# A minibinder against a DUF6933 domain-containing protein

The target was a DUF6933 domain-containing protein from the Bacteroidota/Chlorobiota group.

Target sequence: MLKTLIYATKKLLERAKKWETKALEDGLIREDGLLAAWYATYAIVEKQHVVVLVNDPTFLTVVIHVKEFKLNPAETMRAAIEPLLGDMQIDSNRIAKLLSAVESVRYLPTQNRSMVSRLDRVMLYVTWRIRDARSLPRINMEMTDELYKDGPAKQERVDDYQTPRSRLAAEPGLDAD

Starting binder sequence: MILKLAIEKRETLDILYEAYLKEKKENPKNSEEIKEKFIKKASEVEKTYRAKIEREKRREREQ

Backbone model:
């Protein structure tokens, strides 16, 4: 069974306990699918309560209002992700396959310091965009084209930079079926 | 051209981010002020490069 793992910061975990305690249950949890695992935090920016989620390994980013997310996390994530995949011109069958990994949500403490650092940086970029009065759907689209450097090398230029769009387009995970 | 501008923007933001991390480590009590300073600087860099990139996109379409 596919499960969506949300590796949540302390800020988000404390609030998620109030939303749904079953999603915090211990046990053997497996990640399947390219969009199954996310790092996430909670923030208040310009009186908007938001959850910011960053996919491991593509860095695809979605920002969702807490009032919608807390009611049905998986459905609101799918609704936020689907337009981004459509903009990448991914066909509907592949979109459905990718989104099939976004179901039953489970919250875990964060475990990967490099991903937490990336989430913190993403949060700064989301913050200034919200302050610039951009809609969340627009912010999500803009973050899809944010450049990330994959390696530690300091002098590489073009070949080291990838976007969430390019990383997701390069993943062969669905073709293995 | 457009890719070179995007890389320049990212390199500039990386420099600002490294300075932000250093300031936060050295002055943890002031972390909110340091964060706000970074956000202001980063948004100005983004605004500058967005204008440059949009100008280049228009020029390429009109040719």
């Amino acid at each position: 069974m596919l499960k969506t793992l949300i590796y949540a910061t302390k800020k988000l975990l404390e609030r998620a306990k109030k939303w749904e305690t079953k999603a915090l249950e211990d046990g053997l949890i497996r990640e399947d699918g390219l969009l199954a695992a996310w790092y996430a935090t909670y923030a208040i920016v310009e009186k908007q309560h938001v959850v910011v989620l960053v996919n491991d390994p593509t860095f695809l980013t979605v920002v969702i209002h807490v009032k919608e997310f807390k009611l049905n996390p998986a459905e609101t994530m799918r609704a936020a992700i689907e337009p981004l995949l459509g903009d990448m011109q991914i066909d509907s069958n592949r979109i459905a396959k990718l989104l099939s990994a976004v179901e039953s949500v489970r919250y875990l403490p964060t475990q990967n310091r490099s991903m937490v650092s990336r989430l913190d940086r993403v949060m700064l970029y989301v913050t200034w965009r919200i302050r610039d009065a951009r809609s969340l759907p627009r912010i999500n689209m803009e973050m899809t084209d944010e450049l990330y450097k994959d390696g530690p090398a300091k002098q590489e230029r073009v070949d080291d930079y990838q976007t969430p769009r390019s990383r997701l387009a390069a993943e062969p995970g669905l073709d293995a079926d | 051209m457009i890719l070179k501008l995007a890389i320049e923007k990212r390199e500039t933001l990386d420099i600002l981010y490294e300075a932000y991390l250093k300031e936060k480590k050295e002055n943890p009590k002031n972390s909110e002020e340091i964060k706000e300073k970074f956000i202001k600087k980063a948004s100005e860099v983004e605004k500058t490069y967005r204008a440059k990139i949009e100008r280049e996109k228009r020029r390429e379409r009109e040719q």

Every structure and binding outcome described here was predicted by computation, and none was measured.

## Round 1: L3M, E11D, K35W and E46G

The predicted grip of the L3M, E11D, K35W and E46G variant loosened greatly relative to the starting design, which remained the running best. Binder Leu3 had rested against target Val158, Glu11 had grazed target Tyr161, and Lys35 had lain against target Leu124. Binder Glu46 had packed on target Trp128 and formed a salt bridge with Arg129, neither of which a glycine side chain could reproduce. The variant could not be placed reliably on the target, and no single substitution could be blamed.

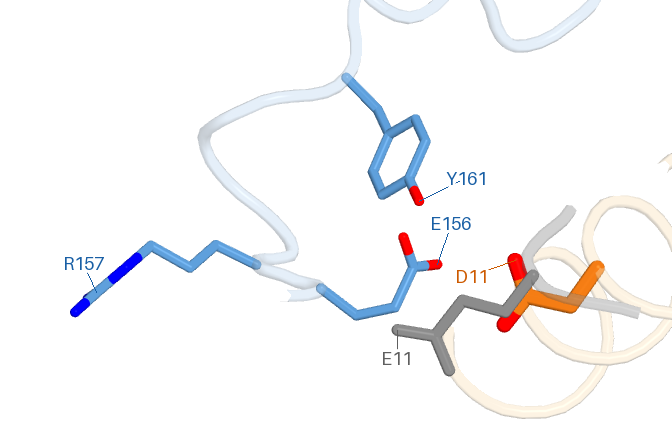
E11D near target Glu156, Arg157 and Tyr161, with the old side chain in gray, the new one in orange and target residues in blue. Throughout, dashed lines are the polar contacts of just the one model drawn; the description keeps to bonds found in a majority of the models.

## Round 2: R10F, L13V, E46L and R50T

With R10F, L13V, E46L and R50T swapped in, the design ended up a far weaker predicted binder and was set aside. Binder Arg10 had paired with target Glu146, hydrogen-bonded to the Leu147 backbone and packed against Leu147, Tyr148 and Tyr161. Phenylalanine has no polar group for such bonds, and leucine could not keep the salt bridge from binder position 46 to target Arg129. Either loss may have mattered, but the substitutions came together and yielded no dependable binding geometry.

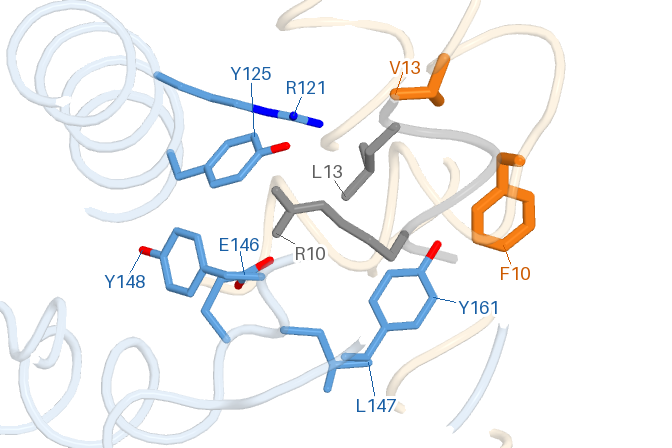
R10F and L13V, overlaid on the earlier design's pose, with target Arg121, Tyr125, Glu146, Leu147, Tyr148 and Tyr161.

## Round 3: I39L

The binder was changed by I39L, and what followed was a predicted enhancement of binding, making this the running best. On the binder's second helix, leucine covered the same target residues as isoleucine: Leu124, Thr127 and Trp128. Its branch lies farther from the backbone, which may have suited this largely nonpolar patch or favored the helix. Elsewhere, binder Lys47 gained a salt bridge with target Asp132, while binder Arg10 lost its bridge to Glu146.

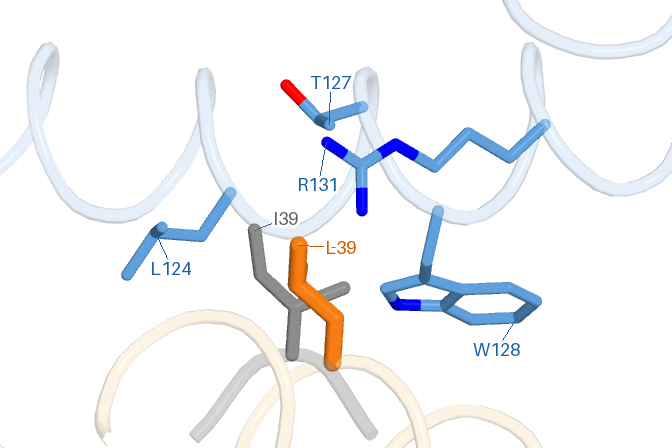
I39L beside target Leu124, Thr127, Trp128 and Arg131.

## Round 4: E11K

For E11K, the model indicated severely impaired binding, and the substitution was not kept. Binder Glu11, on the first helix, had sat near the like charge of target Glu156. Lysine removed that pairing and lay against target Tyr161, though it formed no salt bridge with Glu156. These seemingly benign changes did not explain the decline.

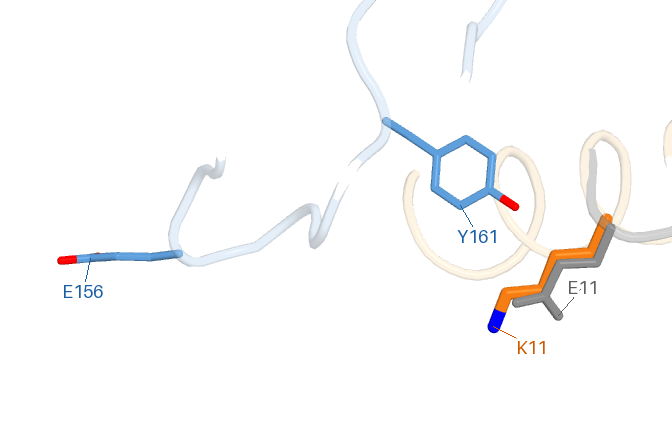
E11K beside target Glu156 and Tyr161.

## Round 5: D14Q

The D14Q variant was predicted to be far less able to bind the target and was dropped. Binder Asp14 had formed a salt bridge with target Arg121, whereas the glutamine variant found no convincing placement. Glutamine is both neutral and longer, so the cause could have been the lost charge in this setting, a poorer fit, or both.

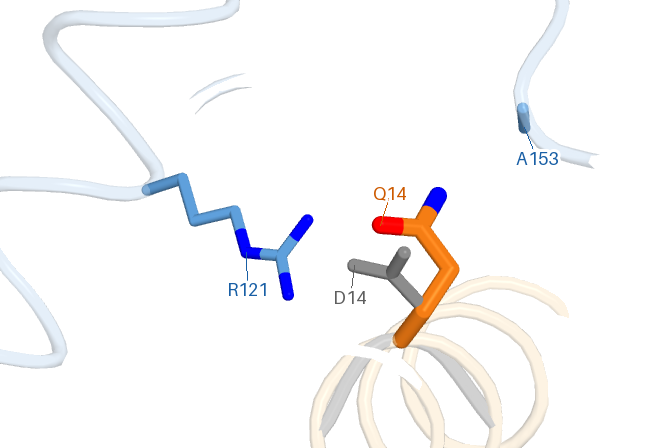
D14Q, overlaid on the earlier design's pose, with target Arg121 and Ala153.

## Round 6: L39N

Against the target, L39N made for a much worse predicted binder, and Leu39 stayed. The leucine had nestled against target Leu124, Thr127 and Trp128; with asparagine, the model could not settle on a bound arrangement. A polar amide pays a price for leaving water and was probably a poor match for this greasy surface.

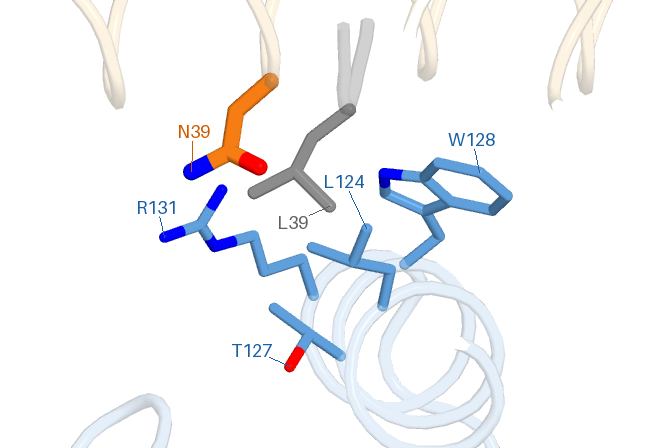
L39N beside target Leu124, Thr127, Trp128 and Arg131.

## Round 7: R10H

The predicted grip of the R10H variant tightened greatly, and it became the running best, carrying I39L with it. Histidine preserved the hydrogen bond to the target's Leu147 backbone and the packing against Leu147 and Tyr161. Being mostly uncharged, it also relieved the close approach of binder Arg10 to positive target Arg121, a plausible source of the gain. Nearby, binder Lys9 acquired a salt bridge with target Glu146, and binder Leu13 settled against target Tyr125 and Trp128.

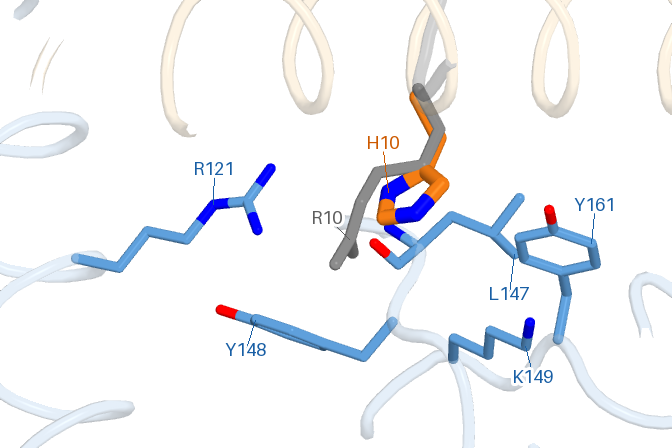
R10H among target Arg121, Leu147, Tyr148, Lys149 and Tyr161.

## Round 8: Y17F

Swapping in Y17F left a weaker predicted binder, so the tyrosine was retained. Both rings at binder position 17 lay against target Arg121 and Leu124. The missing hydroxyl may have suited the partly polar surroundings, but the contacts themselves offered no explanation.

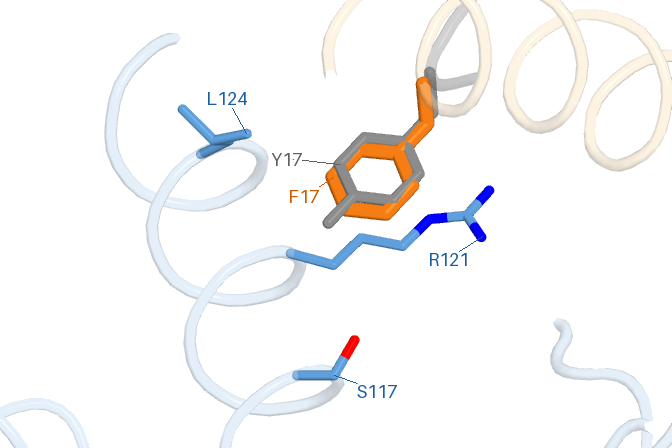
Y17F beside target Ser117, Arg121 and Leu124.

## Round 9: I15A

The binder was next altered by I15A, with essentially no net effect on predicted binding, and the running best stood. Neither isoleucine nor alanine at this first-helix position touched the target consistently, which probably explained why the bulk was dispensable.

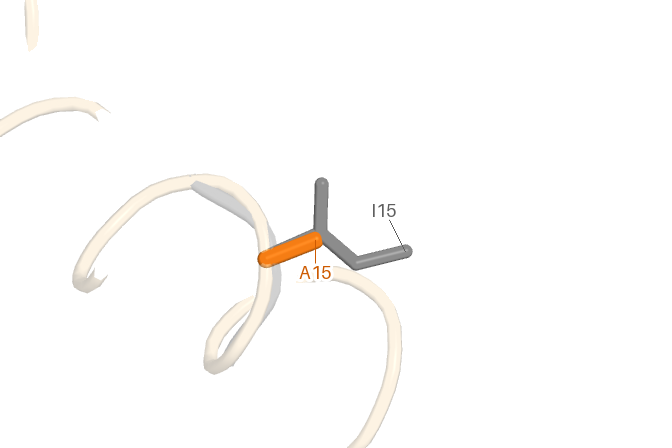
I15A, with no target residue close enough to be drawn.

## Round 10: A42G

Model output for A42G showed nearly unaltered binding, and the substitution was not adopted in this round. Binder Ala42 had packed against target Trp128, which glycine only brushed, and binder Leu39 also lost touch with that ring. Meanwhile binder His10 gained packing against target Tyr148 and Lys149, so losses and gains may have balanced.

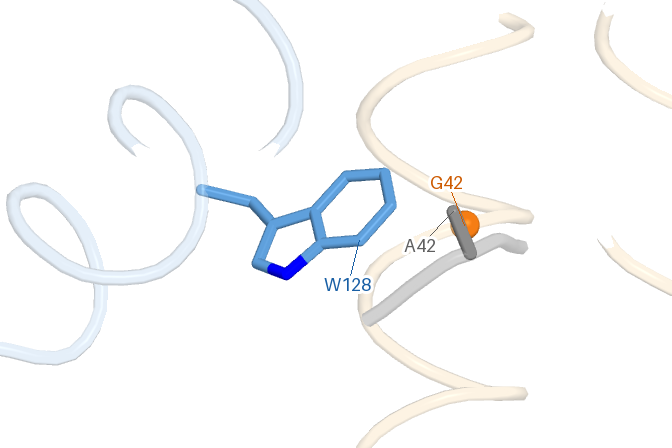
A42G beside target Trp128.

## Round 11: E11K, D14T, A42G and V45T

Together, E11K, D14T, A42G and V45T were predicted to leave the binder better able to bind, and all four entered the running best. Binder Lys11 now formed a salt bridge with target Glu156, replacing a like-charge pairing and a hydrogen bond to Tyr161. Binder Thr14 hydrogen-bonded to target Arg121 in place of aspartate's salt bridge. Gly42 barely reached target Trp128, and Thr45, like the valine before it, stayed clear of the target. Binder His10 added a hydrogen bond to the target's Lys149 backbone.

No one substitution could take the credit. E11K alone had fared very badly in round 4, before His10 was present, so its effect appeared to depend on its neighbors. A negative charge at binder position 14 was evidently not essential in this combination.

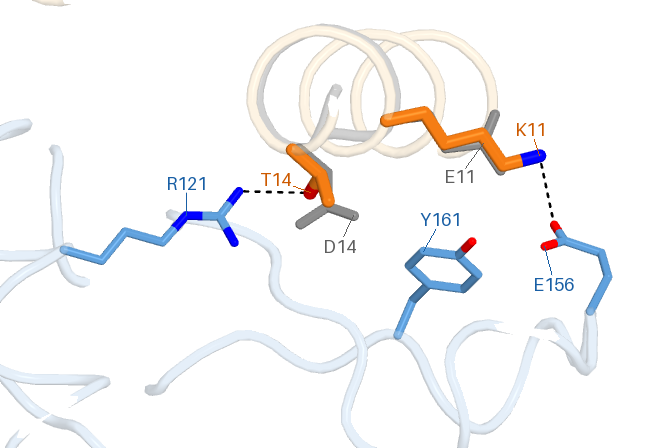
E11K and D14T with target Arg121, Glu156 and Tyr161.

## Round 12: Y20R

Y20R made for a worse binder in the prediction and was not carried forward. Arginine kept the binder's contact with target Leu124 and added a salt bridge to Asp120, but binder His10 lost its bond to the Lys149 backbone. The contacts did not settle the cause. Possibly an aromatic ring covered Leu124 better than a flexible charged chain, and the new ion pair did not compensate.

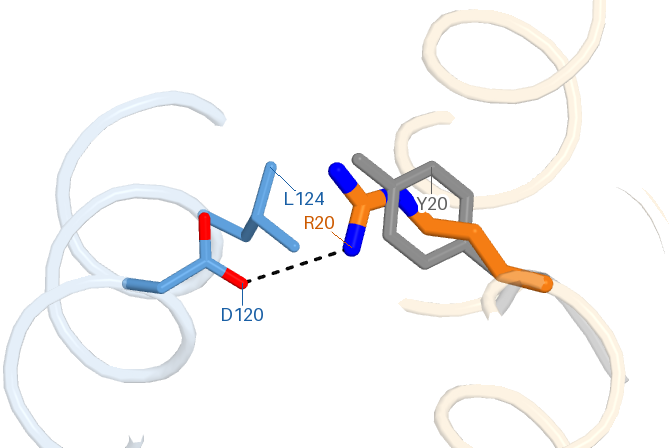
Y20R beside target Asp120 and Leu124.

## Round 13: K47L

The modelled grip of the K47L variant neither tightened nor loosened appreciably, and Lys47 stayed. This binder lysine had packed against target Asp132 and formed a salt bridge with it, while leucine only skimmed Asp132 and Arg134. The bridge apparently contributed little, as is common for ion pairs that compete with water.

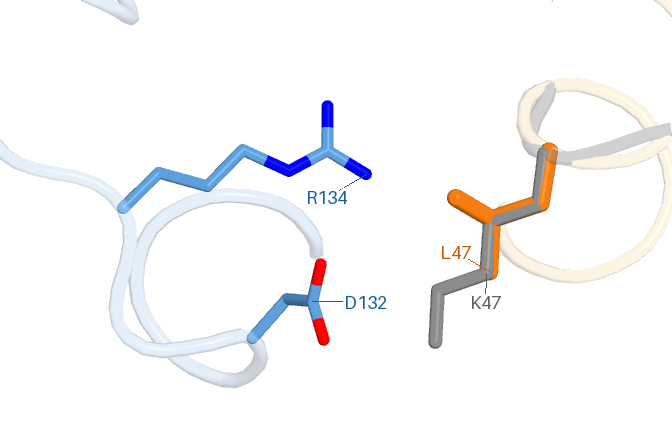
K47L beside target Asp132 and Arg134.

## Round 14: L13V, F38Y, E46D and R50W

Once L13V, F38Y, E46D and R50W were swapped in, the design ended up a far weaker predicted binder, and none was kept. Binder Val13 still met target Tyr125 and Trp128, but Tyr38 lost phenylalanine's packing on Leu124 and scarcely touched Trp128. Binder Asp46 retained salt bridges to target Arg129 and Arg134, though it no longer packed on Arg129. Trp50 removed a positive charge from beside several target arginines but gave up a salt bridge to Glu142.

Binder His10 also lost its bond to the target's Leu147 backbone, and Tyr20 left Leu124. This broad erosion may have caused the decline, but it could not be traced to one substitution.

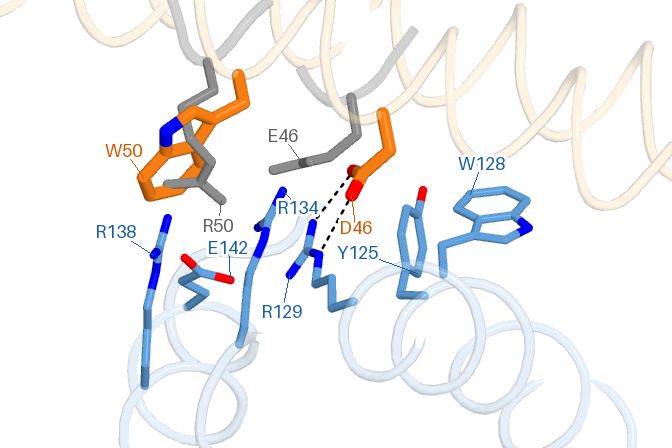
E46D and R50W with target Tyr125, Trp128, Arg129, Arg134, Arg138 and Glu142.

## Round 15: E36D

Changing the binder by E36D had about no net effect on computed binding, so the running best was unchanged. The shorter aspartate still formed the salt bridge to target Arg131. Binder His10 lost its bond to the target's Lys149 backbone without evident cost.

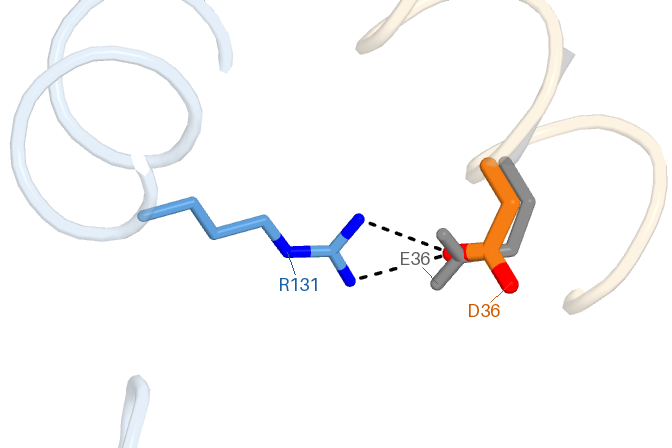
E36D beside target Arg131.

## Round 16: L39Y

For L39Y, the model returned greatly impaired binding, and the leucine was kept. No trustworthy complex emerged once tyrosine replaced the binder side chain that had covered target Leu124, Thr127 and Trp128. The large, hydroxyl-bearing ring may not have fitted. Taken with the isoleucine and asparagine results, this suggested a site selective for both shape and nonpolar character.

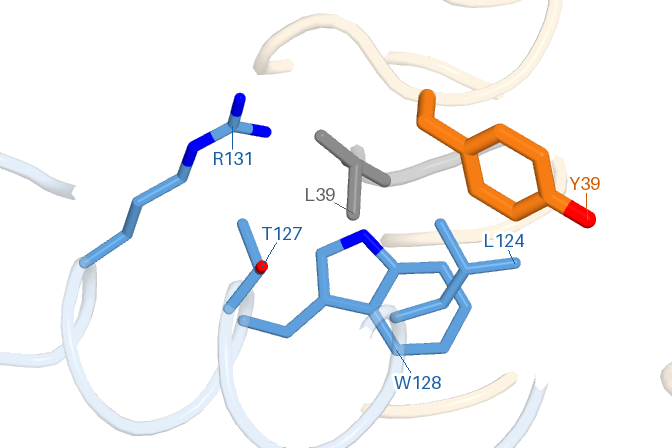
L39Y beside target Leu124, Thr127, Trp128 and Arg131.

## Round 17: I7L

The I7L variant was expected to be about as able to bind the target as the running best, which it did not replace. Both side chains at binder position 7 packed against target Leu147 and Tyr161, although the contacts of binder Ala6 and His10 shifted. The same exchange that had helped at position 39 was neutral here, suggesting a site less particular about branching.

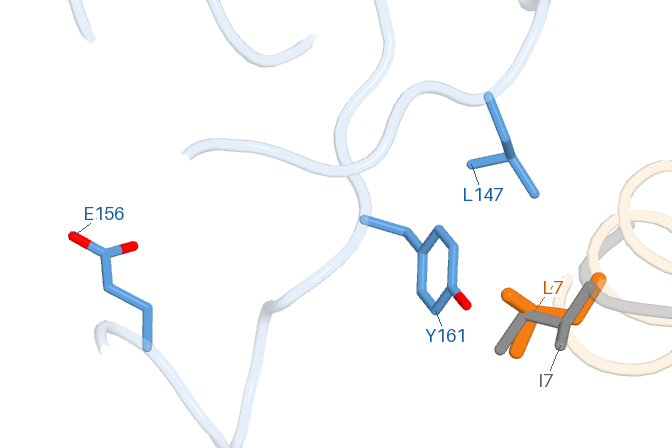
I7L beside target Leu147, Glu156 and Tyr161.

## Round 18: E36K

Against the target, E36K made for a virtually unchanged predicted binder and was not adopted. The charge reversal abolished the salt bridge to target Arg131, and binder Lys36 made no lasting contact with the target. The bridge therefore seemed dispensable, and the flexible lysine probably avoided repulsion by staying away.

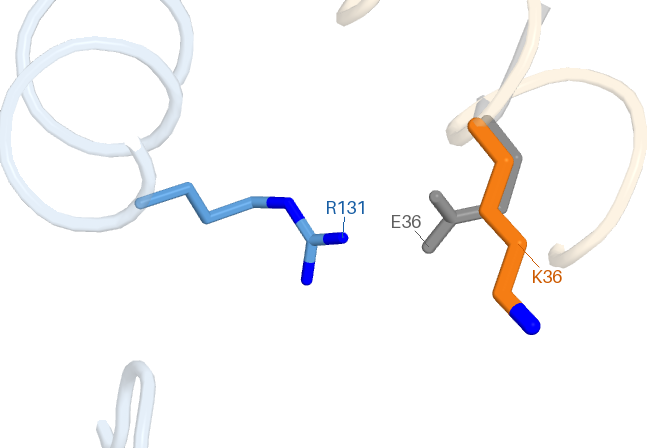
E36K beside target Arg131.

## Round 19: S43D

The predicted grip of the S43D variant loosened sharply, and the running best held. Binder Ser43 had sat against target Trp128, which aspartate hardly touched. Binder Glu46 also lost both its packing and its salt bridge with target Arg129. A carboxylate was probably unwelcome beside the indole ring, and may have disturbed the neighboring ion pair.

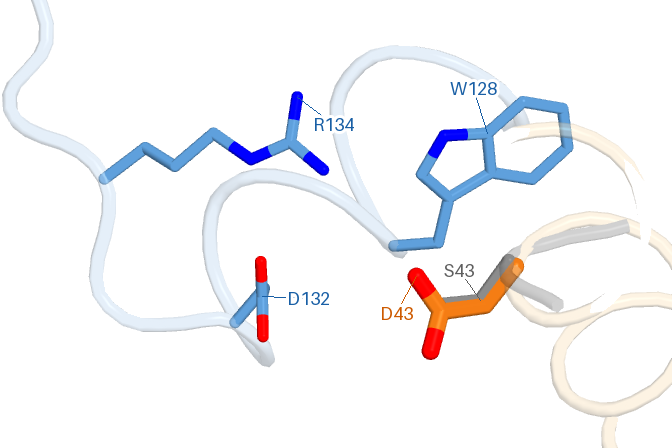
S43D beside target Trp128, Asp132 and Arg134.

## The final design

The best design overall was that of round 11, carrying R10H, E11K, D14T, I39L, A42G and V45T. It was predicted to bind far better than the starting design, and its interface was modelled with confidence.

Final binder sequence: MILKLAIEKHKTLTILYEAYLKEKKENPKNSEEIKEKFLKKGSETEKTYRAKIEREKRREREQ

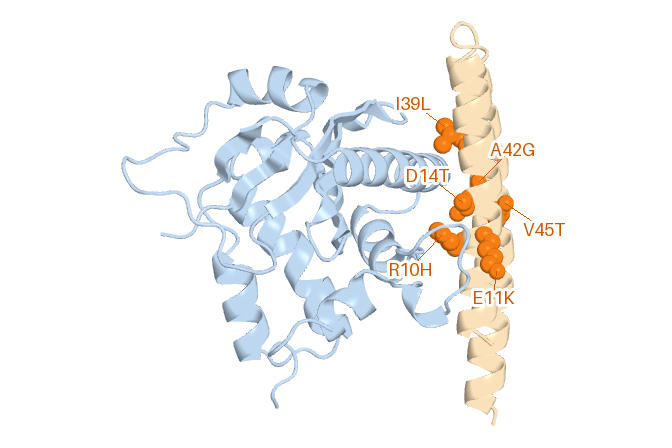
The whole final complex, with the target in pale blue, the binder in pale orange and the side chains that differ from the start as orange spheres.

## What this target wants from a binder

The predictions favored nonpolar cover for the target's helical face at Leu124, Tyr125, Thr127 and Trp128, supplied by binder Leu13, Tyr17, Tyr20, Phe38 and Leu39. At position 39, leucine outperformed isoleucine, while asparagine and tyrosine were strongly disfavored. Tyrosine was preferred to phenylalanine at 17 and to arginine at 20. Beside target Trp128, position 43 did much better with small, neutral serine than with aspartate, and position 42 accepted alanine or glycine.

At the target's loop residues Leu147 to Lys149 and Tyr161, the predictions favored histidine at binder position 10, apparently because it bonded to the backbone without bringing a positive charge near Arg121. Either isoleucine or leucine served at position 7. Lys11 facing target Glu156 and Thr14 facing Arg121 were supported only as part of a combination; lysine at 11 and glutamine at 14 had each been heavily penalized alone in an earlier design.

Salt bridges were an unreliable guide. Those from binder positions 36 and 47 could be removed with little predicted effect, and one added at position 20 came with a decline. Binder Glu46, which reached target Trp128, Arg129 and Arg134, seemed prudent to keep, since every variant that replaced it fared far worse, though always alongside other substitutions. Overall, the predictions favored close-fitting packing and a backbone hydrogen bond at the loop, and disfavored polar or oversized side chains at position 39 and a negative charge at position 43.